The target was a DUF3240 domain-containing protein from a Spirochaetaceae bacterium.

Target sequence: MDVTRTEIIANRALEEDIIERLREHGVPPLYTKVPAVHGAGSSGERHGDHVWPEENVLFLFYTDGAVARTIVDVVRSIKRQYPDTGVKLYQYQVDAIVL

Starting nanobody: QVQLQESGGGLVQAGGSLRLSCAASGQTFNVAFMGWFRQAPGKEREFVALINLDGGSTYYADSVQGRFTISRDNAETTVYLQMNSLKPEDTAVYYCAAYRLDPLPPYVLQQYWGQGTQVTVSS

Folding the sequences together gives this model.
């Protein structure tokens, strides 16, 4: 079976919006969530003259292609609505190995 | 291998009501969500309603909120869409969808479709 892994790395402020909008587009809330890493040291980006740890969440979805495309469309709409808030999306094709 | 059979479509006047049914068969013990989508001629398929078969939580598209109700039969893997206050804009082929969940982590979400049932709302 073709399985797509979708990773959403988002500012924690968007967590509830992502979940709600996915539900509104018929994507069941069946994902793995990884808590943000706190205290990450350096930042490659600077806004002003200081560094703050970012609170991010990671969502992992394993789906067929149709659901994966819906997830992309939803996240794009969130990025358009909140262009200054951090969200990244990555997708991979994976093999589901039967053990 | 989940098979979905829709029924209950037909012709109805604006303001009327219809109730759609969808029965799931095959490997149904892994079906975690069921729902409805619709597609009008020349338009993209759109989400209508979704129900979590464990616990019964429901979700609706904004366009049908307050007019449509999704429900389930506790004894079988069958869902219903009660459609009230129908409008000509609700005219579409309504497709039942099921989401089968692989019981082993990481959970893989597989989507299955029925053949569709026509709903026509005349003005």

All structures and outcomes here were computed, and none was checked by experiment.

The first variant, Phe33Trp + Tyr59Gln (numbered sequentially along the chain), was more likely to bind than the starting nanobody, by the model. The start had no reliable placement on the target, but now Trp33 in CDR1 lay against target Pro28 and Pro29, and Gln59 in CDR2 against target Arg23. A broad indole plausibly suited the proline rings, though either edit could have driven the gain. This became the template, the running best on which further edits were made.

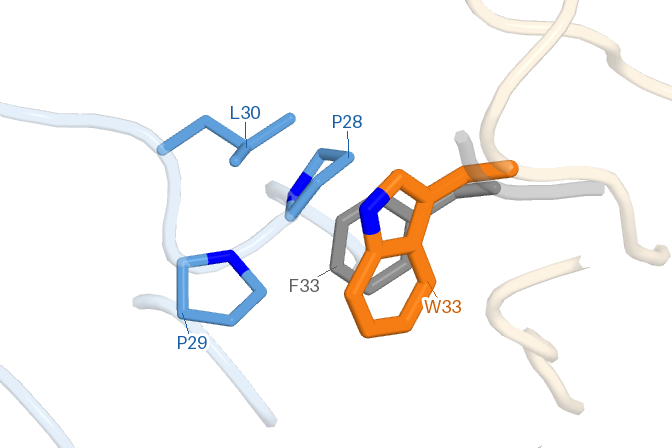
Phe33Trp beside target Pro28, Pro29 and Leu30, with the old side chain gray, the new one orange and target residues blue. The close-ups each come from a single predicted structure, whose polar contacts are dashed; the text goes by what most predictions agree on, which may be fewer bonds.

Gln59Tyr + Tyr107Glu was inferior to the template by the score. Gln59 had rested on target Arg23, and Tyr107 in CDR3 had grazed target Tyr62. With both replaced, the binder's position became uncertain, leaving no new contacts to interpret.

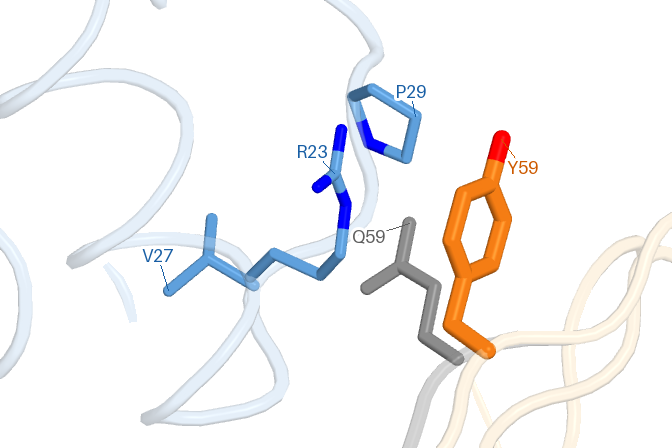
Gln59Tyr with target Arg23, Val27 and Pro29.

With Gln111Arg, the modelled interaction got stronger. This CDR3 residue kept its backbone hydrogen bond to target Asp64 and its packing against Val67, and added a hydrogen bond to Thr70 in the target's helix, probably thanks to arginine's longer reach. Binder Trp33 also picked up target Leu30. Arg111 was carried forward.

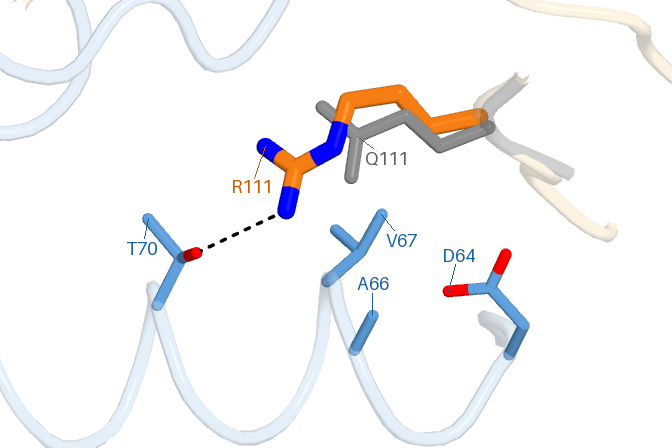
Gln111Arg with target Asp64, Ala66, Val67 and Thr70.

Trp33Phe + Gln59Tyr made binding far less likely, by the model. Restoring the original residues gave up the indole's contact with target Pro28, Pro29 and Leu30 and the glutamine's with Arg23, and no dependable pose remained. Arg111 apparently could not anchor the binder without that pair, so the template stood.

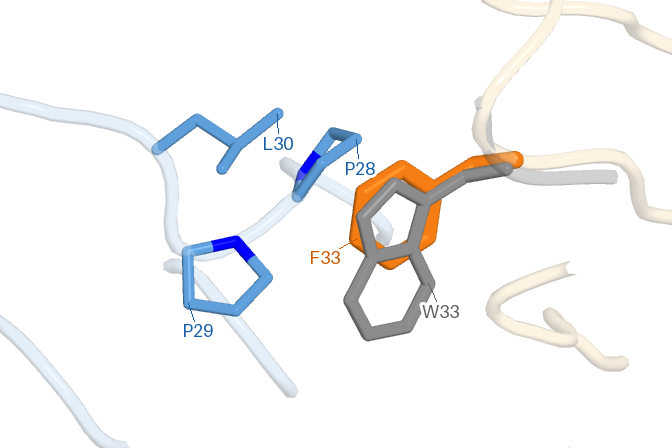
Trp33Phe next to target Pro28, Pro29 and Leu30.

Leu104Lys + Pro106Ala, both in CDR3, was superior by the score and became the template. Position 104 had no lasting target contact before or after, while Ala106 just brushed target Tyr62, where proline had held no contact. That explained little, although an exposed lysine or a less constrained loop might have helped.

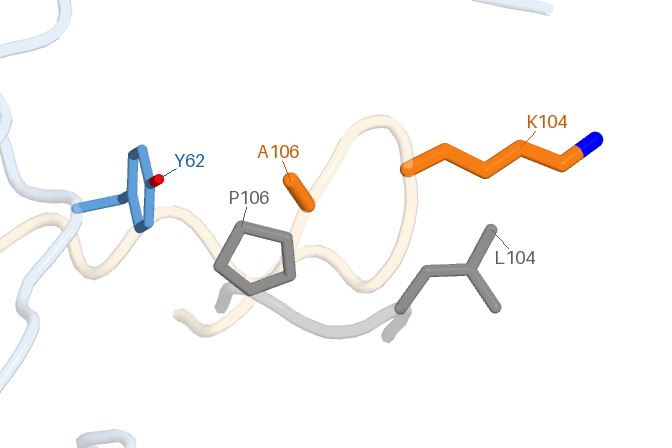
Pro106Ala and Leu104Lys with target Tyr62.

Phe29Asp + Asn52Ser + Pro105Phe strengthened the modelled interaction, and all three edits were kept. Binder positions 29 in CDR1 and 52 in CDR2 made no consistent contact in either form. In CDR3, Pro105 had leaned on target Ala96 and Ile97, whereas Phe105 lay against target Met1. Aromatic rings pair well with methionine, but this edit was not tested alone.

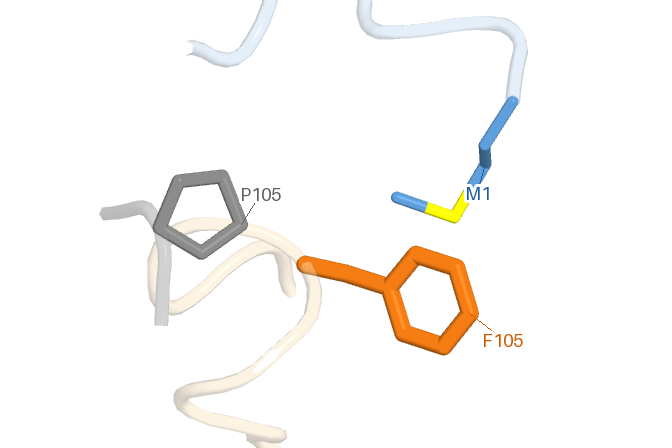
Pro105Phe near target Met1, with the old binder laid onto the new pose.

The reversion Arg111Gln was less likely to bind, by the model. Glutamine retained the backbone bond to target Asp64 and the contact with Val67, but lost the hydrogen bonds that arginine made in this template to target Thr70 and the Ala66 backbone. This supported the idea that arginine's value lay in those extra bonds, and Arg111 stayed.

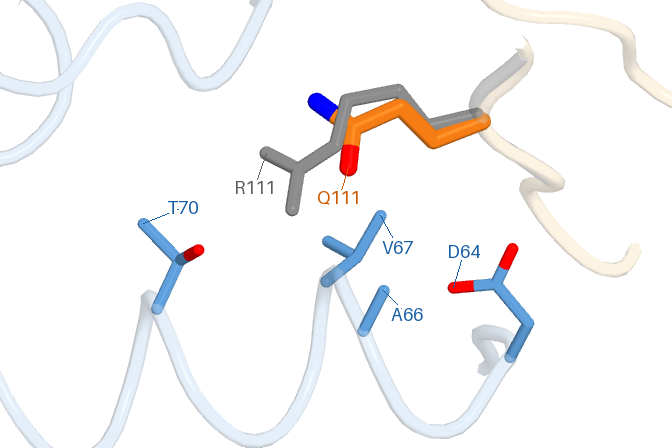
Arg111Gln beside target Asp64, Ala66, Val67 and Thr70.

Leu50Tyr + Tyr107Asn was far inferior by the score. Leu50 in CDR2 had touched only target Gly26. Tyrosine also reached Val27 and Pro28, but the binder's framework Phe47 lost its contact with target His25, suggesting that the larger ring disturbed the neighbouring fit. Position 107 skimmed target Tyr62 either way. Neither edit was kept.

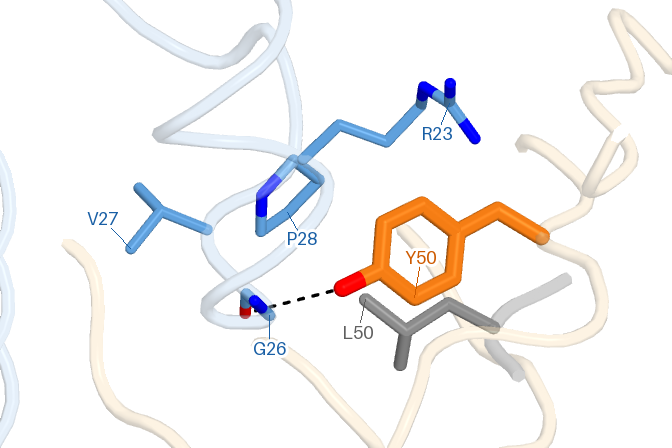
Leu50Tyr with target Arg23, Gly26, Val27 and Pro28.

With Leu50Met + Val108Pro, the modelled interaction became much weaker. Met50 likewise spread from target Gly26 onto Val27 and Pro28. In CDR3, Pro108 kept valine's contacts with target Met1 and Val3 but lost Thr63. Proline may have fitted poorly next to binder Leu109, whose backbone paired with the target's, though the two edits' effects could not be separated.

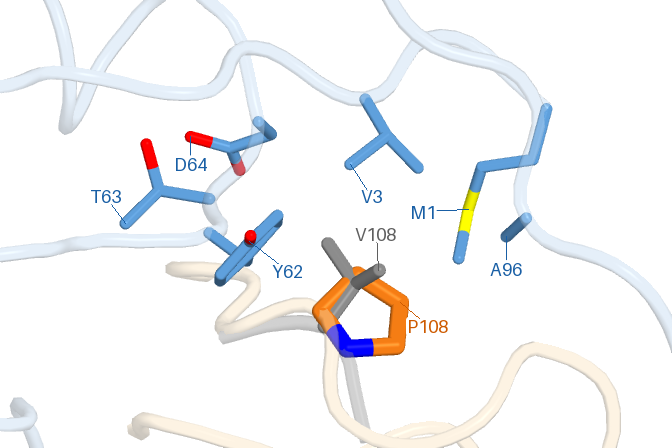
Val108Pro among target residues including Met1, Val3, Tyr62 and Thr63.

Ala32Val left the modelled interaction essentially unchanged. Both side chains at this CDR1 position only grazed target Leu30, so the added methyl groups seemed to find nothing useful to fill. The template kept alanine.

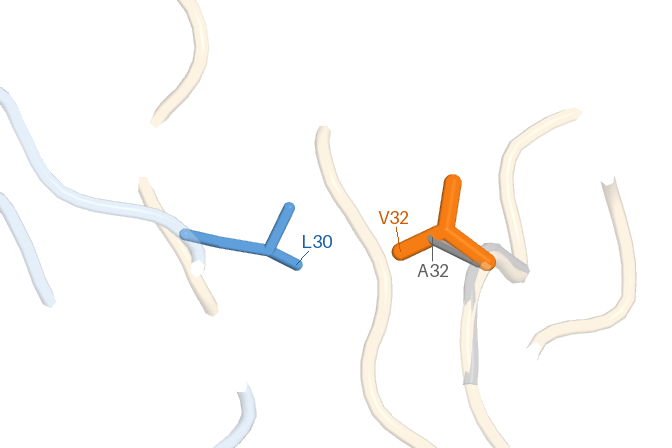
Ala32Val near target Leu30.

Lys104Arg + Ala106Val + Leu109Trp came out about level with the template by the score. Trp109 preserved leucine's packing on target Leu30 and Thr63 and its backbone pairing with Tyr62 and Asp64, while adding Val27, Pro28, Val67 and a hydrogen bond to the Leu30 backbone. Arg104 sat closer against target Val98, Val106 brushed target Thr32, and binder Tyr107 gained target Leu30 and Tyr31. However, binder Phe105 and Val108 both let go of target Met1, and Val108 also left target Thr63. Gains and losses may have cancelled, and the edits were not adopted.

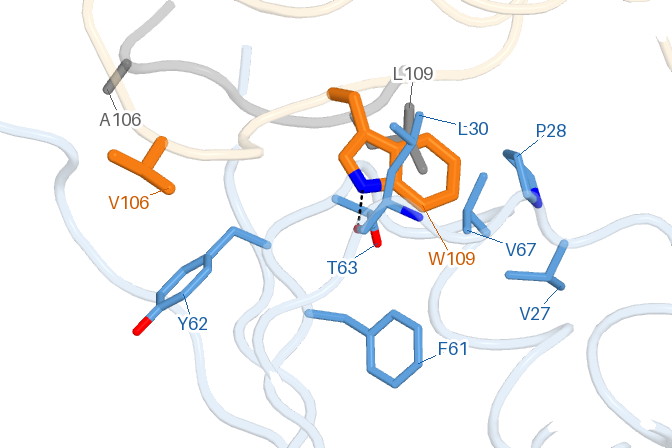
Leu109Trp and Ala106Val with target residues including Val27, Pro28, Leu30, Thr63 and Val67.

Tyr99Glu + Ala106Leu + Leu109Ile was far less likely to bind, by the model, and could not be placed reliably. In the template's CDR3, Tyr99 had hydrogen-bonded to the target Gly26 backbone and lain against Pro28, Leu109 had paired with target Tyr62 and Asp64, and Ala106 had no stable contact. Losing the aromatic ring or putting a beta-branched residue at 109 could each have been costly, but neither was isolated.

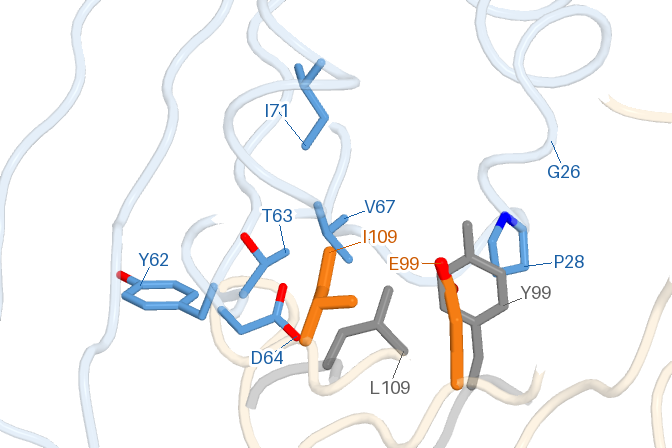
Leu109Ile and Tyr99Glu, laid onto the earlier design's pose, with target residues including Gly26, Pro28, Tyr62 and Asp64.

Leu50Tyr + Phe105Leu greatly weakened the modelled interaction. Tyr50 extended beyond target Gly26 to Val27, Pro28 and Pro29 and hydrogen-bonded to the Val27 backbone, while position 105 traded target Met1 for Val98. Every replacement of Leu50 had thus touched more of the target and fared much worse. That hinted at a preference for leucine, although each came with a second edit.

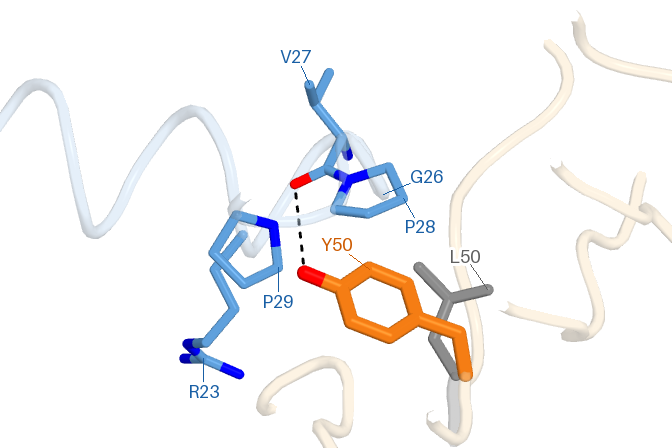
Leu50Tyr beside target Arg23 and Gly26 through Pro29.

Val31Thr was superior by the score and joined the template. Neither residue at this CDR1 position held a contact with the target, so the interface did not explain the gain. Threonine is similar in shape but more polar, which may have suited the loop.

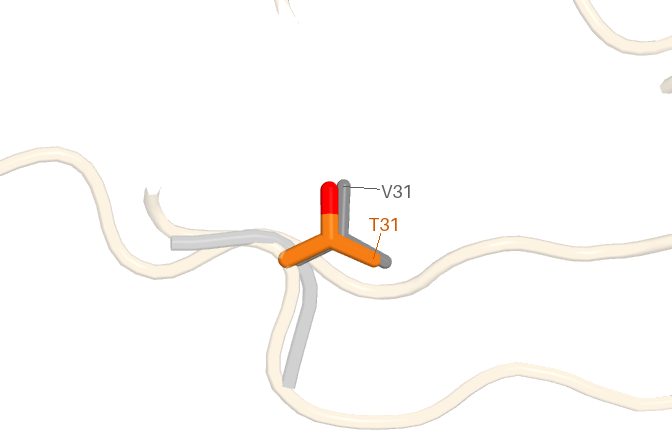
Val31Thr, with no target residue close enough to be drawn.

Gln59Tyr + Lys104Leu proved far inferior by the score. Tyr59 kept target Arg23 and added Pro29, while position 104 still only skimmed target Val98. Binder Phe105 replaced Ala106 against target Ala96, and binder Asp62 moved away from the like charge of target Glu20. These shifts did not obviously account for the drop, but every variant that restored Tyr59 had lost ground, always alongside another edit.

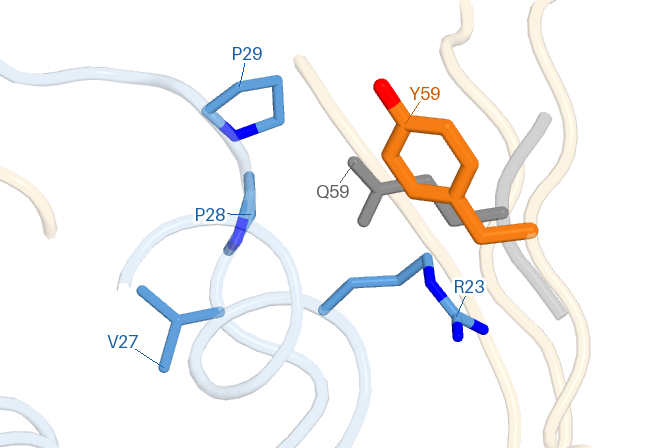
Gln59Tyr with target Arg23, Val27, Pro28 and Pro29.

Gln110Leu, in CDR3, left the design much less likely to bind, by the model. Leucine kept the contact with target Met1 and also pressed against Asp64. Binder Lys104 gained target Val98 and binder Phe105 gained target Ala96 and Ile97, but binder Ala106 and Val108 lost target Ala96 and Met1, respectively. A nonpolar side chain beside a carboxylate, or the rearranged loop packing, may have been the cost. Gln110 was retained.

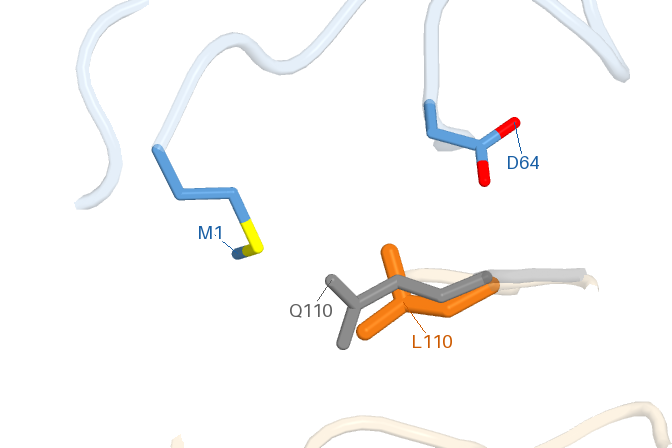
Gln110Leu next to target Met1 and Asp64.

With Pro103Leu + Tyr107Leu, the modelled interaction got weaker. Position 103 lost its faint touch on target Val98, and Leu107 grazed target Tyr62 as tyrosine had. Binder Leu109 gained target Pro28, but binder Phe105 and Ala106 came off target Met1 and Ala96, respectively. The replaced residues may therefore have helped shape CDR3 despite making little contact themselves.

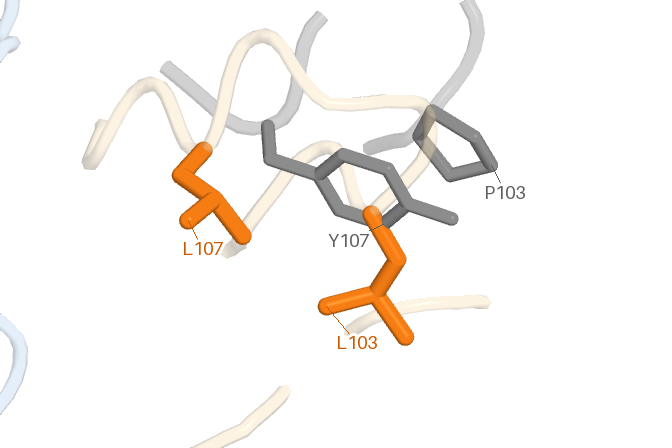
Tyr107Leu and Pro103Leu, with no target residue near enough to be drawn.

The best design overall was the template that carried Phe29Asp + Val31Thr + Phe33Trp + Asn52Ser + Tyr59Gln + Leu104Lys + Pro105Phe + Pro106Ala + Gln111Arg. It was far superior to the start by the score, and its interface was predicted with confidence.

Final sequence: QVQLQESGGGLVQAGGSLRLSCAASGQTDNTAWMGWFRQAPGKEREFVALISLDGGSTQYADSVQGRFTISRDNAETTVYLQMNSLKPEDTAVYYCAAYRLDPKFAYVLQRYWGQGTQVTVSS

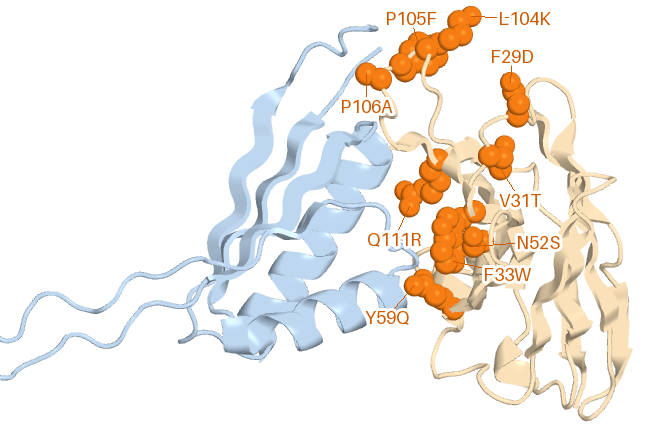
The whole final complex, with the target pale blue, the binder pale orange and side chains that differ from the start as orange spheres.

The predictions favored a binder that covered the target's Gly26 to Leu30 loop with aromatic and aliphatic side chains. Binder Trp33 lay across target Pro28, Pro29 and Leu30, supported by Tyr99 on target Gly26 and Pro28, Leu101 on target Leu30, and Phe37 and Leu50 on target Gly26. Binder Phe47 covered target Arg23 through Gly26. That arginine also met binder Gln59, the Tyr60 backbone and Asp62, which formed a salt bridge with it despite sitting near target Glu20 and Glu24.

Along CDR3, they favored backbone pairing of Leu109 with target Tyr62 and Asp64, with hydrophobic Phe105 and Val108 and polar Gln110 around target Met1. Single edits gave the clearest evidence: arginine at 111 for hydrogen bonds to the target's helix, glutamine over leucine at 110, and threonine over valine at 31.

They disfavored variants with Tyr59, tyrosine or methionine at 50, Pro108, Glu99 with Ile109, or a replacement for Tyr107, although all of these were tested only in combination. Added bulk often brought new contacts with no gain in predicted binding, particularly when neighbouring binder residues lost theirs.